Student: The target is a putative transcriptional regulator from an unclassified Microbacterium, possibly just one domain of it: MSADTRIDPLDALLALEAALATEERDLRGVLNLGANDIVVLRLLLAAEQADALVRPSEISRTLAISTAATTALIDRLETRGYLARRPHESDRRSIRVTATIPDDSPIRAAFATSRAHRADALDGLLPEQSDAVASAFRRLSSAIAPGE

The starting design is a 93-residue minibinder: NDDESGLSAPEIEAFRREVLARLRELLAVLERNDDGGDAALAEQIDFVRHLIDILESGNVRPLSYIRRLLPNLEKVVRKHLRKRRRRRHHHHQ

This is the structural model for those sequences.
């Protein structure tokens, strides 16, 4: 029983997948939002951190849903005050989407909690360990490749 | 934290009661400050009530997440109440 004490990376990946699914289910229940809503709000909050705006086509592509479904989702979240449509400064005919969740909203606290736990778990890695982990995640993502 | 993972049923119930107590305290603070004119405060109240409803219904699956969220939620509420006090009546005390 002690002959193999090493963690198989594929077993670790399976455990991580289960943990991520649990967190997403918990977050959806805590926020009373759907799965697509969570994905979009994560996307918009990440873009906000990068001082970037998001195209509706990017939302459609990320969720793998139709233009019509994307419009309906944007309408619903805008009605709830979580995002706003904005005309682009240099091309007023194109539309961008940005998060409008207030800083004192519990929704921001919930997303921040999720992000902080992941960051804290990785904080103790040496730079070369961090690089190796990032490389492994990129390799797995490319092999599975749903984002192309 | 690690103590919350893999907990026995009595340990889960103890944490559920602890988290509910903290949420109920937070709700009392929020409701004491609610005059009906602050949309952000109303959202905070609704959110805290929602968490209480989840845990009172016997759904303990998100308990660990809610427990970890609670300090951040408390910070957000406290920050809002400080800002609200300043805005209600000039900077005079």
């Amino acid at each position: 029983m002690s002959a193999d004490t090493r963690i198989d990376p594929l077993d670790a990946l399976l455990a991580l997948e289960a943990a991520l699914a649990t967190e997403e289910r918990d977050l959806r229940g805590v926020l009373n939002l759907g799965a697509n809503d969570i994905v979009v709000l994560r996307l918009l909050l990440a873009a906000e951190q990068a001082d970037a705006l998001v195209r509706p086509s990017e939302i459609s592509r990320t969720l793998a849903i139709s233009t019509a479904a994307t419009t309906a989702l944007i309408d619903r979240l805008e009605t709830r005050g979580y995002l706003a449509r904005r005309p682009h400064e240099s091309d007023r005919r194109s539309i961008r989407v940005t998060a409008t969740i207030p800083d004192d909203s519990p929704i921001r606290a919930a997303f921040a909690t999720s992000r902080a736990h992941r960051a804290d778990a990785l904080d103790g890695l040496l730079p070369e360990q961090s690089d190796a982990v990032a490389s492994a995640f990129r390799r797995l993502s490319s092999a599975i490749a749903p984002g192309e | 934290n690690d103590d919350e993972s893999g907990l026995s049923a009595p340990e889960i119930e103890a944490f559920r009661r602890e988290v509910l107590a903290r949420l109920r305290e937070l709700l009392a603070v929020l409701e004491r400050n609610d005059d009906g004119g602050d949309a952000a405060l109303a959202e905070q109240i609704d959110f805290v009530r929602h968490l209480i409803d989840i845990l009172e219904s016997g759904n303990v699956r998100p308990l660990s997440y809610i427990r970890r969220l609670l300090p951040n939620l408390e910070k957000v509420v406290r920050k809002h109440l400080r800002k609200r006090r300043r805005r209600r009546h000039h900077h005079h005390q």

Where do they meet?

Tutor: The binder's second and third helices cover two target stretches, one around Val30 and one from Asp104 to His117. Binder Phe47 spans both, touching target Val30, Leu31 and Pro106. All structures and binding effects here are computed estimates, untested by experiment.

Student: The starting design is our reference. Would swapping binder isoleucine 54 to alanine and isoleucine 66 to leucine tighten or loosen its grip?

Tutor: Loosen it, the predictions say. Ile66 rests against target Val30 and Ile54 grazes target Gly29 and Val30, while neither replacement keeps a steady contact. The small alanine may also support the binder's fold less well, but the effects can't be separated.

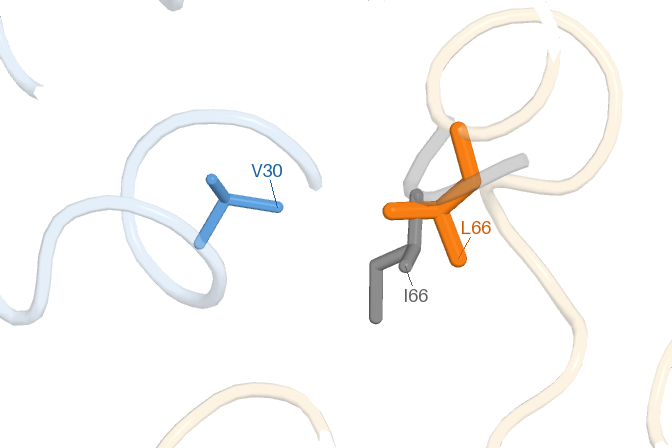
Isoleucine 66 to leucine, with the old side chain gray, the new one orange and target Val30 blue. Only one of the repeated predictions is pictured each time, with dashes for its possible hydrogen bonds; the text follows the consensus of the predictions, so the two can differ.

Student: Is binding preserved, improved or reduced by leucine 30 to isoleucine with tyrosine 65 to phenylalanine?

Tutor: Predicted binding is improved, and this mutant becomes the reference. Losing the hydroxyl costs a hydrogen bond to target Ala110's backbone, but the ring now lies against target Ala110, Thr113 and Ser114, besides Asp26, Leu27 and Val30. A plain ring plausibly suits this partly nonpolar surface. Binder position 30 makes no lasting contact, though it could contribute indirectly.

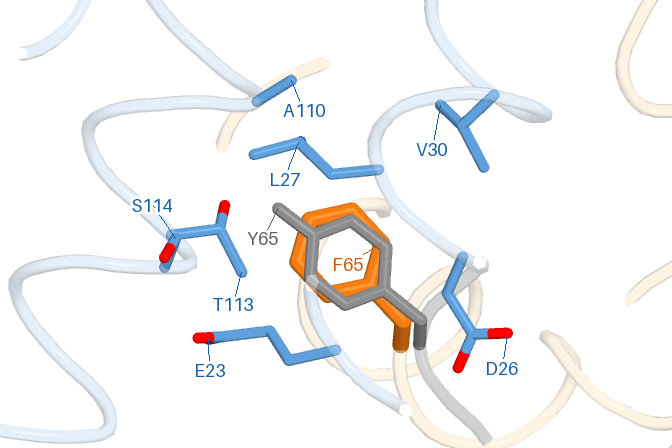
Tyrosine 65 to phenylalanine among target Leu27, Val30, Ala110, Thr113 and Ser114.

Student: Is the mutant with phenylalanine 65 to tyrosine and leucine 73 to asparagine stronger or weaker?

Tutor: Far weaker, as modelled. Tyr65 regains its hydrogen bond but leaves target Thr113 and Ser114. Asn73 only brushes target Pro106, where leucine packs, and binder Phe47 loses target Leu31. Both swaps add polarity where nonpolar packing seems preferred.

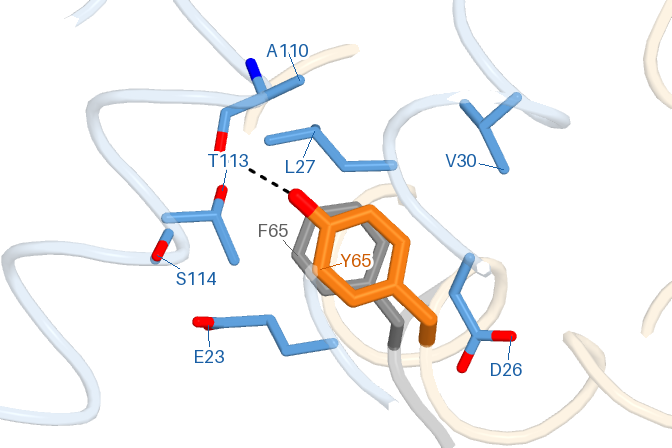
Phenylalanine 65 to tyrosine near target Asp26, Leu27, Val30 and Ala110.

Student: Do asparagine 1 to leucine and glutamine 44 to phenylalanine leave the target bound more firmly?

Tutor: No, about as firmly by prediction, so the reference stays. Phe44 trades a hydrogen bond to target Asp104's backbone for packing against that residue, perhaps an even exchange, and still touches target Pro106. Position 1 has no stable contact either way.

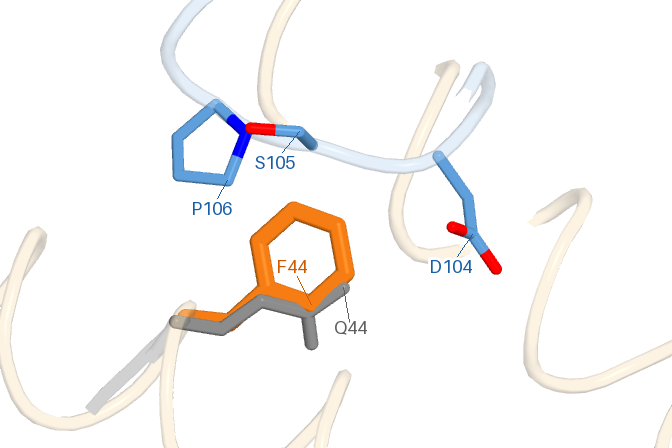
Glutamine 44 to phenylalanine beside target Asp104, Ser105 and Pro106.

Student: With valine 76 to alanine and lysine 79 to arginine, does the binder hold on as well?

Tutor: Yes, it is expected to hold even better, and both swaps carry forward. Unlike the lysine, Arg79 engages the target, forming a salt bridge with Asp104 and a hydrogen bond to Asp103's backbone. Binder Lys83 also pairs with Asp104, which Ala76 still touches. Positive charge likely suits this acidic loop, and alanine may make room.

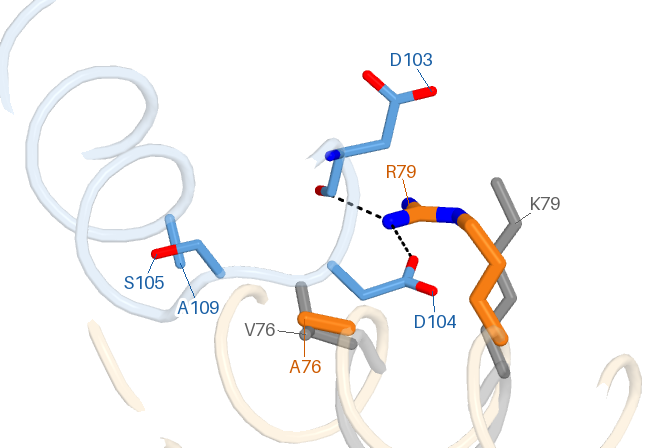
Valine 76 to alanine and lysine 79 to arginine by target Asp103 and Asp104.

Student: Would leucine 7 to methionine and asparagine 72 to aspartate tighten or loosen the grip?

Tutor: Loosen it, as computed. Asp72 keeps asparagine's contacts with target Ala109 and Thr113, and position 7 stays unengaged, but binder Arg79 loses its hydrogen bond to target Asp103. Extra negative charge may be unwelcome near the acidic loop.

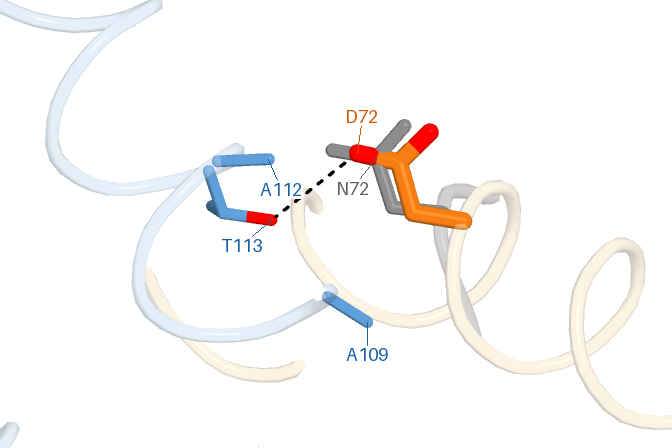
Asparagine 72 to aspartate near target Ala109, Ala112 and Thr113.

Student: Is binding preserved, improved or reduced after alanine 40 to valine and leucine 51 to asparagine?

Tutor: Improved in the predictions, giving a new reference. Val40 reaches target Pro102 and Asp104, which alanine doesn't. Asn51 stays against target Val30 and adds a hydrogen bond to its backbone, something leucine's side chain cannot do. Binder Glu43 also gains a hydrogen bond to target Tyr82. Either swap could be responsible.

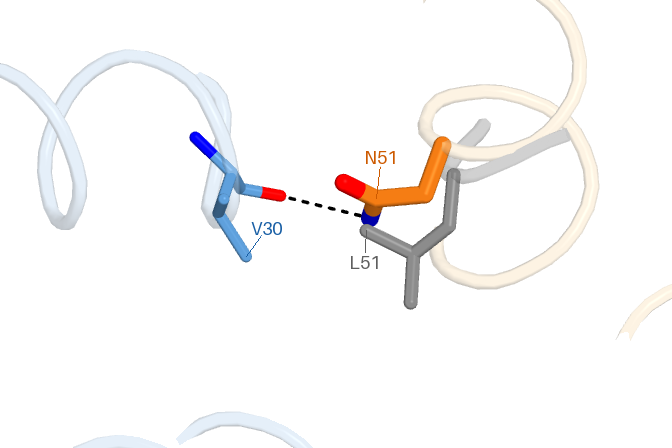
Leucine 51 to asparagine beside target Val30.

Student: Do glutamate 43 to aspartate and leucine 73 to tyrosine make a stronger or weaker binder?

Tutor: A weaker one, by prediction. Asp43 loses glutamate's hydrogen bonds to target Tyr82 and Ser105, probably because it is a carbon shorter. Tyr73 still meets target Pro106, though binder Asn72 slips off target Ala109.

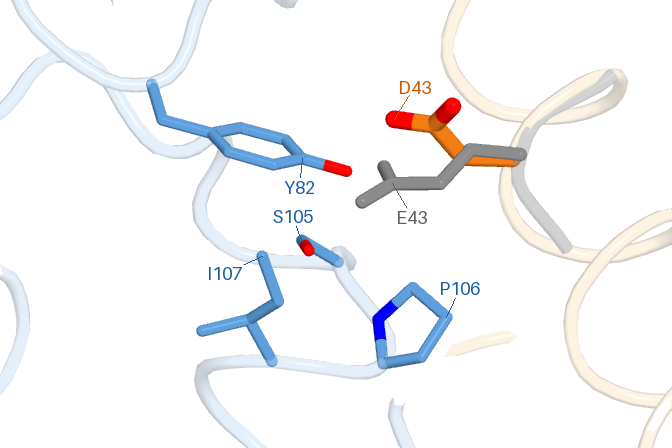
Glutamate 43 to aspartate near target Tyr82, Ser105 and Pro106.

Student: I'm curious whether glutamine 44 to phenylalanine with leucine 73 to isoleucine holds the target more firmly.

Tutor: No, the modelled hold is about equal, and neither is kept. Ile73 preserves the nonpolar contact with target Pro106. Phe44 gives up its hydrogen bond and lies along target Asp104, Ser105 and Pro106, perhaps compensating as binder Val40 loses Asp104 and binder Glu43 loses Ser105.

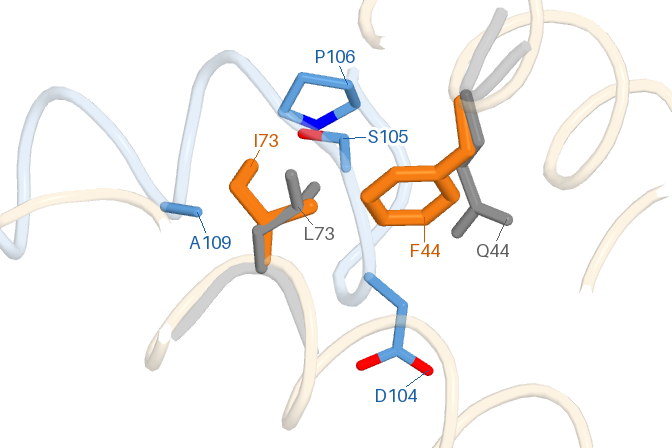
Glutamine 44 to phenylalanine and leucine 73 to isoleucine around target Asp104, Ser105 and Pro106.

Student: Does the mutant with glutamate 43 to tyrosine and arginine 79 to valine hold on as well?

Tutor: No, its predicted hold is far poorer. Tyr43 lies against target Tyr82, Pro106 and Ile107 without glutamate's hydrogen bonds. Val79 loses the salt bridge to target Asp104, and binder Val40 leaves that residue too. The new packing apparently can't replace these interactions.

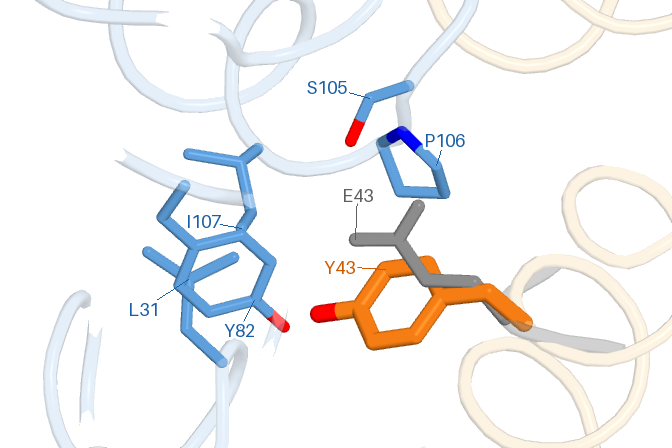
Glutamate 43 to tyrosine among target Tyr82, Ser105, Pro106 and Ile107.

Student: Would glutamate 43 to proline and asparagine 51 to aspartate tighten or loosen the grip?

Tutor: Loosen it greatly, as modelled. Pro43 loses the hydrogen bonds to target Tyr82 and Ser105, and Asp51 loses the one to target Val30. Binder Lys83's salt bridge goes too. Proline may distort the second helix, and charged aspartate cannot donate a hydrogen bond to a backbone carbonyl.

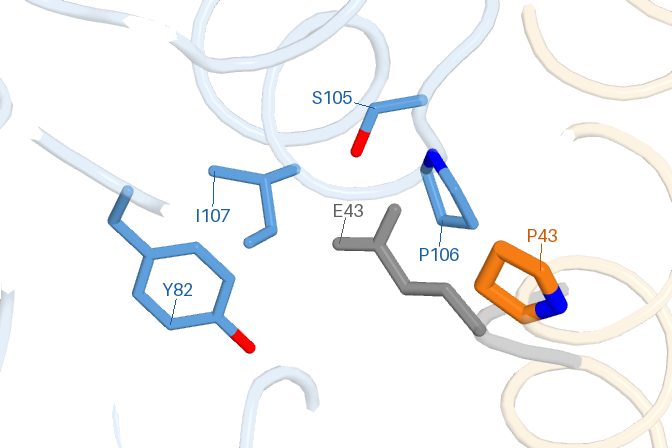
Glutamate 43 to proline near target Tyr82, Ser105 and Pro106.

Student: Is binding preserved, improved or reduced with asparagine 72 to histidine and histidine 80 to lysine?

Tutor: Preserved, by prediction, so the reference stands. His72 lacks the hydrogen bond to target Thr113 but touches target Ala109, Ala112 and Thr113, which may compensate. Lys80 rests on target Asp104 as histidine does, without forming a salt bridge.

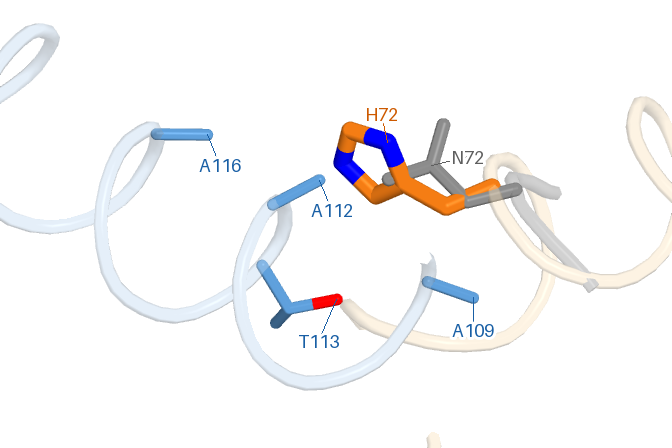
Asparagine 72 to histidine beside target Ala109, Ala112 and Thr113.

Student: Is the mutant with arginine 61 to threonine and alanine 76 to arginine stronger or weaker?

Tutor: Neither: it is computed to be on par and isn't adopted. Thr61 removes a positive charge near target Arg25. Arg76 adds a hydrogen bond to target Asp103's backbone and reaches target Arg108 and Ala109. However, binder Leu69 loses Ala109 and binder Asn72 loses its hydrogen bond, possibly cancelling the gains.

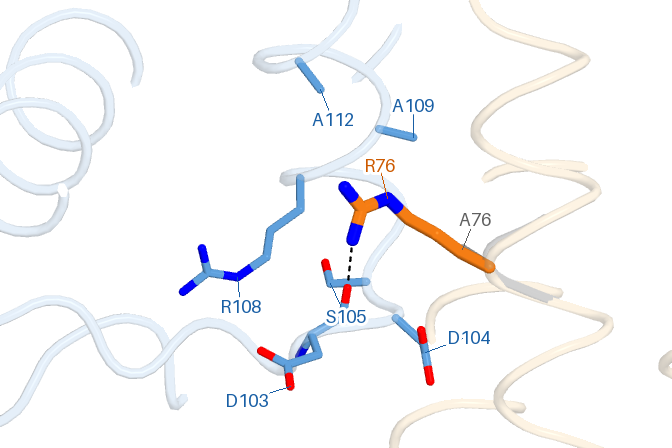
Alanine 76 to arginine near target Asp103, Asp104, Arg108 and Ala109.

Student: Do glutamine 44 to arginine and arginine 61 to phenylalanine leave the target bound more firmly?

Tutor: No, far less firmly in the predictions. Arg44 adds a salt bridge to target Asp104, and Phe61 replaces a like-charge encounter with packing against target Arg25 and Asp26. Both look helpful, yet binder Val40 loses target Pro102 and Asp104, and binder Glu43 loses target Tyr82. Those losses may explain part of the drop.

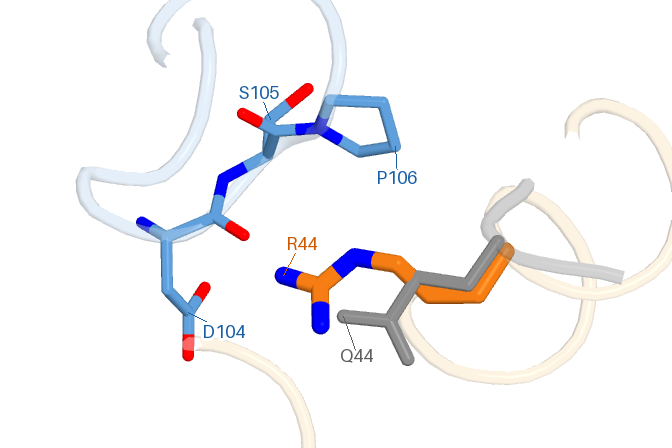
Glutamine 44 to arginine beside target Asp104, Ser105 and Pro106.

Student: Does the binder hold on as well with glutamine 44 to glutamate and isoleucine 66 to leucine?

Tutor: No, it is expected to hold less well. Glu44 loses the backbone hydrogen bond to target Asp104 and may be repelled by its charge. Leu66 keeps contact with target Val30, although binder His50 loses it.

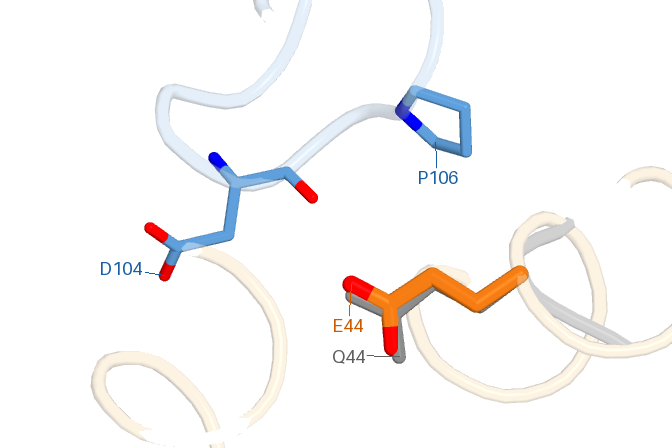
Glutamine 44 to glutamate near target Asp104 and Pro106.

Student: Would valine 40 to isoleucine and serine 64 to glycine tighten or loosen the grip?

Tutor: Neither, as computed, so the reference remains. Ile40 touches target Pro102 and Asp104 just as valine does, suggesting the extra carbon adds little. Position 64 has no steady contact before or after.

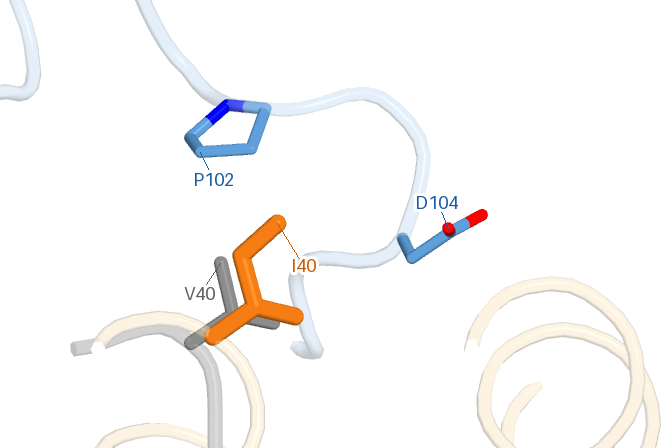
Valine 40 to isoleucine beside target Pro102 and Asp104.

Student: Is binding preserved, improved or reduced after isoleucine 66 to glutamine and lysine 83 to leucine?

Tutor: Predicted binding is preserved, with no change of reference. Gln66 merely skims target Val30, and Leu83 gives up the salt bridge to target Asp104. Neither original contact seems essential here.

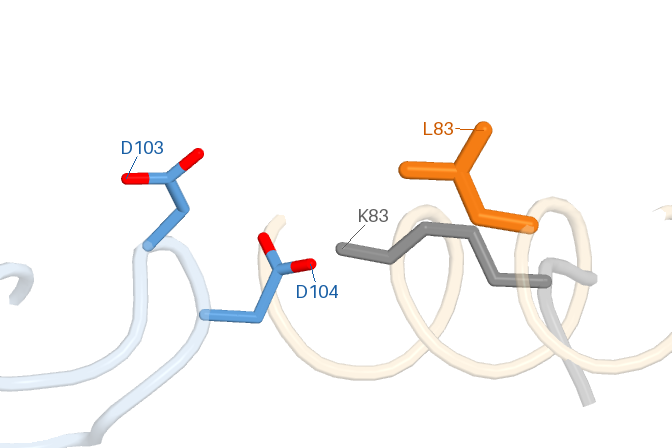
Lysine 83 to leucine near target Asp103 and Asp104.

Student: Do arginine 61 to phenylalanine and leucine 69 to serine give a stronger or weaker binder?

Tutor: Weaker, as modelled. Phe61 leans on target Arg25, while Ser69 touches target Thr113 in place of Ala109 and Ala110. Uncovering those alanines may be costly, but both mutants carrying Phe61 fare worse, so it may share the blame.

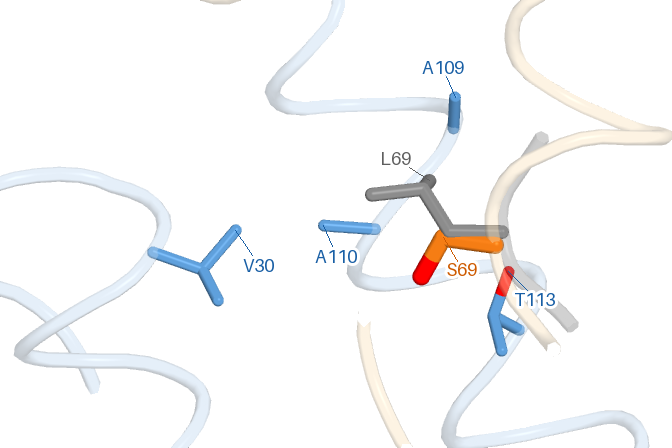
Leucine 69 to serine near target Ala109, Ala110 and Thr113.

Student: Which design comes out best?

Tutor: The one combining leucine 30 to isoleucine, alanine 40 to valine, leucine 51 to asparagine, tyrosine 65 to phenylalanine, valine 76 to alanine and lysine 79 to arginine. It has a confidently modelled interface and is predicted to bind far better than the start: NDDESGLSAPEIEAFRREVLARLRELLAVIERNDDGGDAVLAEQIDFVRHNIDILESGNVRPLSFIRRLLPNLEKAVRRHLRKRRRRRHHHHQ

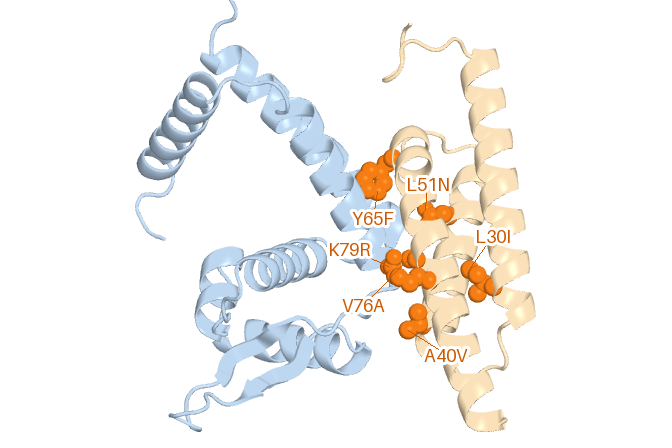
The final complex, with the target pale blue, the binder pale orange and the changed side chains as orange spheres.

Student: What does this target want from a binder?

Tutor: The predictions favor a nonpolar center, with binder Phe47, Phe65, Leu69 and leucine or isoleucine at 73 covering target Leu27, Val30, Pro106, Ala109 and Ala110. Around it, they favor binder Glu43 reaching target Tyr82 and Ser105, binder Asn51 bonding to target Val30's backbone, and binder Arg79 pairing with target Asp104. Valine or isoleucine suits binder position 40, and glutamine or phenylalanine suits 44.

They disfavor mutants that replace Glu43, put either charge at 44, place aspartate at 51 or 72, or make 69 or 73 polar, as well as those with Phe61 or Leu66. Since the swaps come in pairs, each single-position preference remains an inference.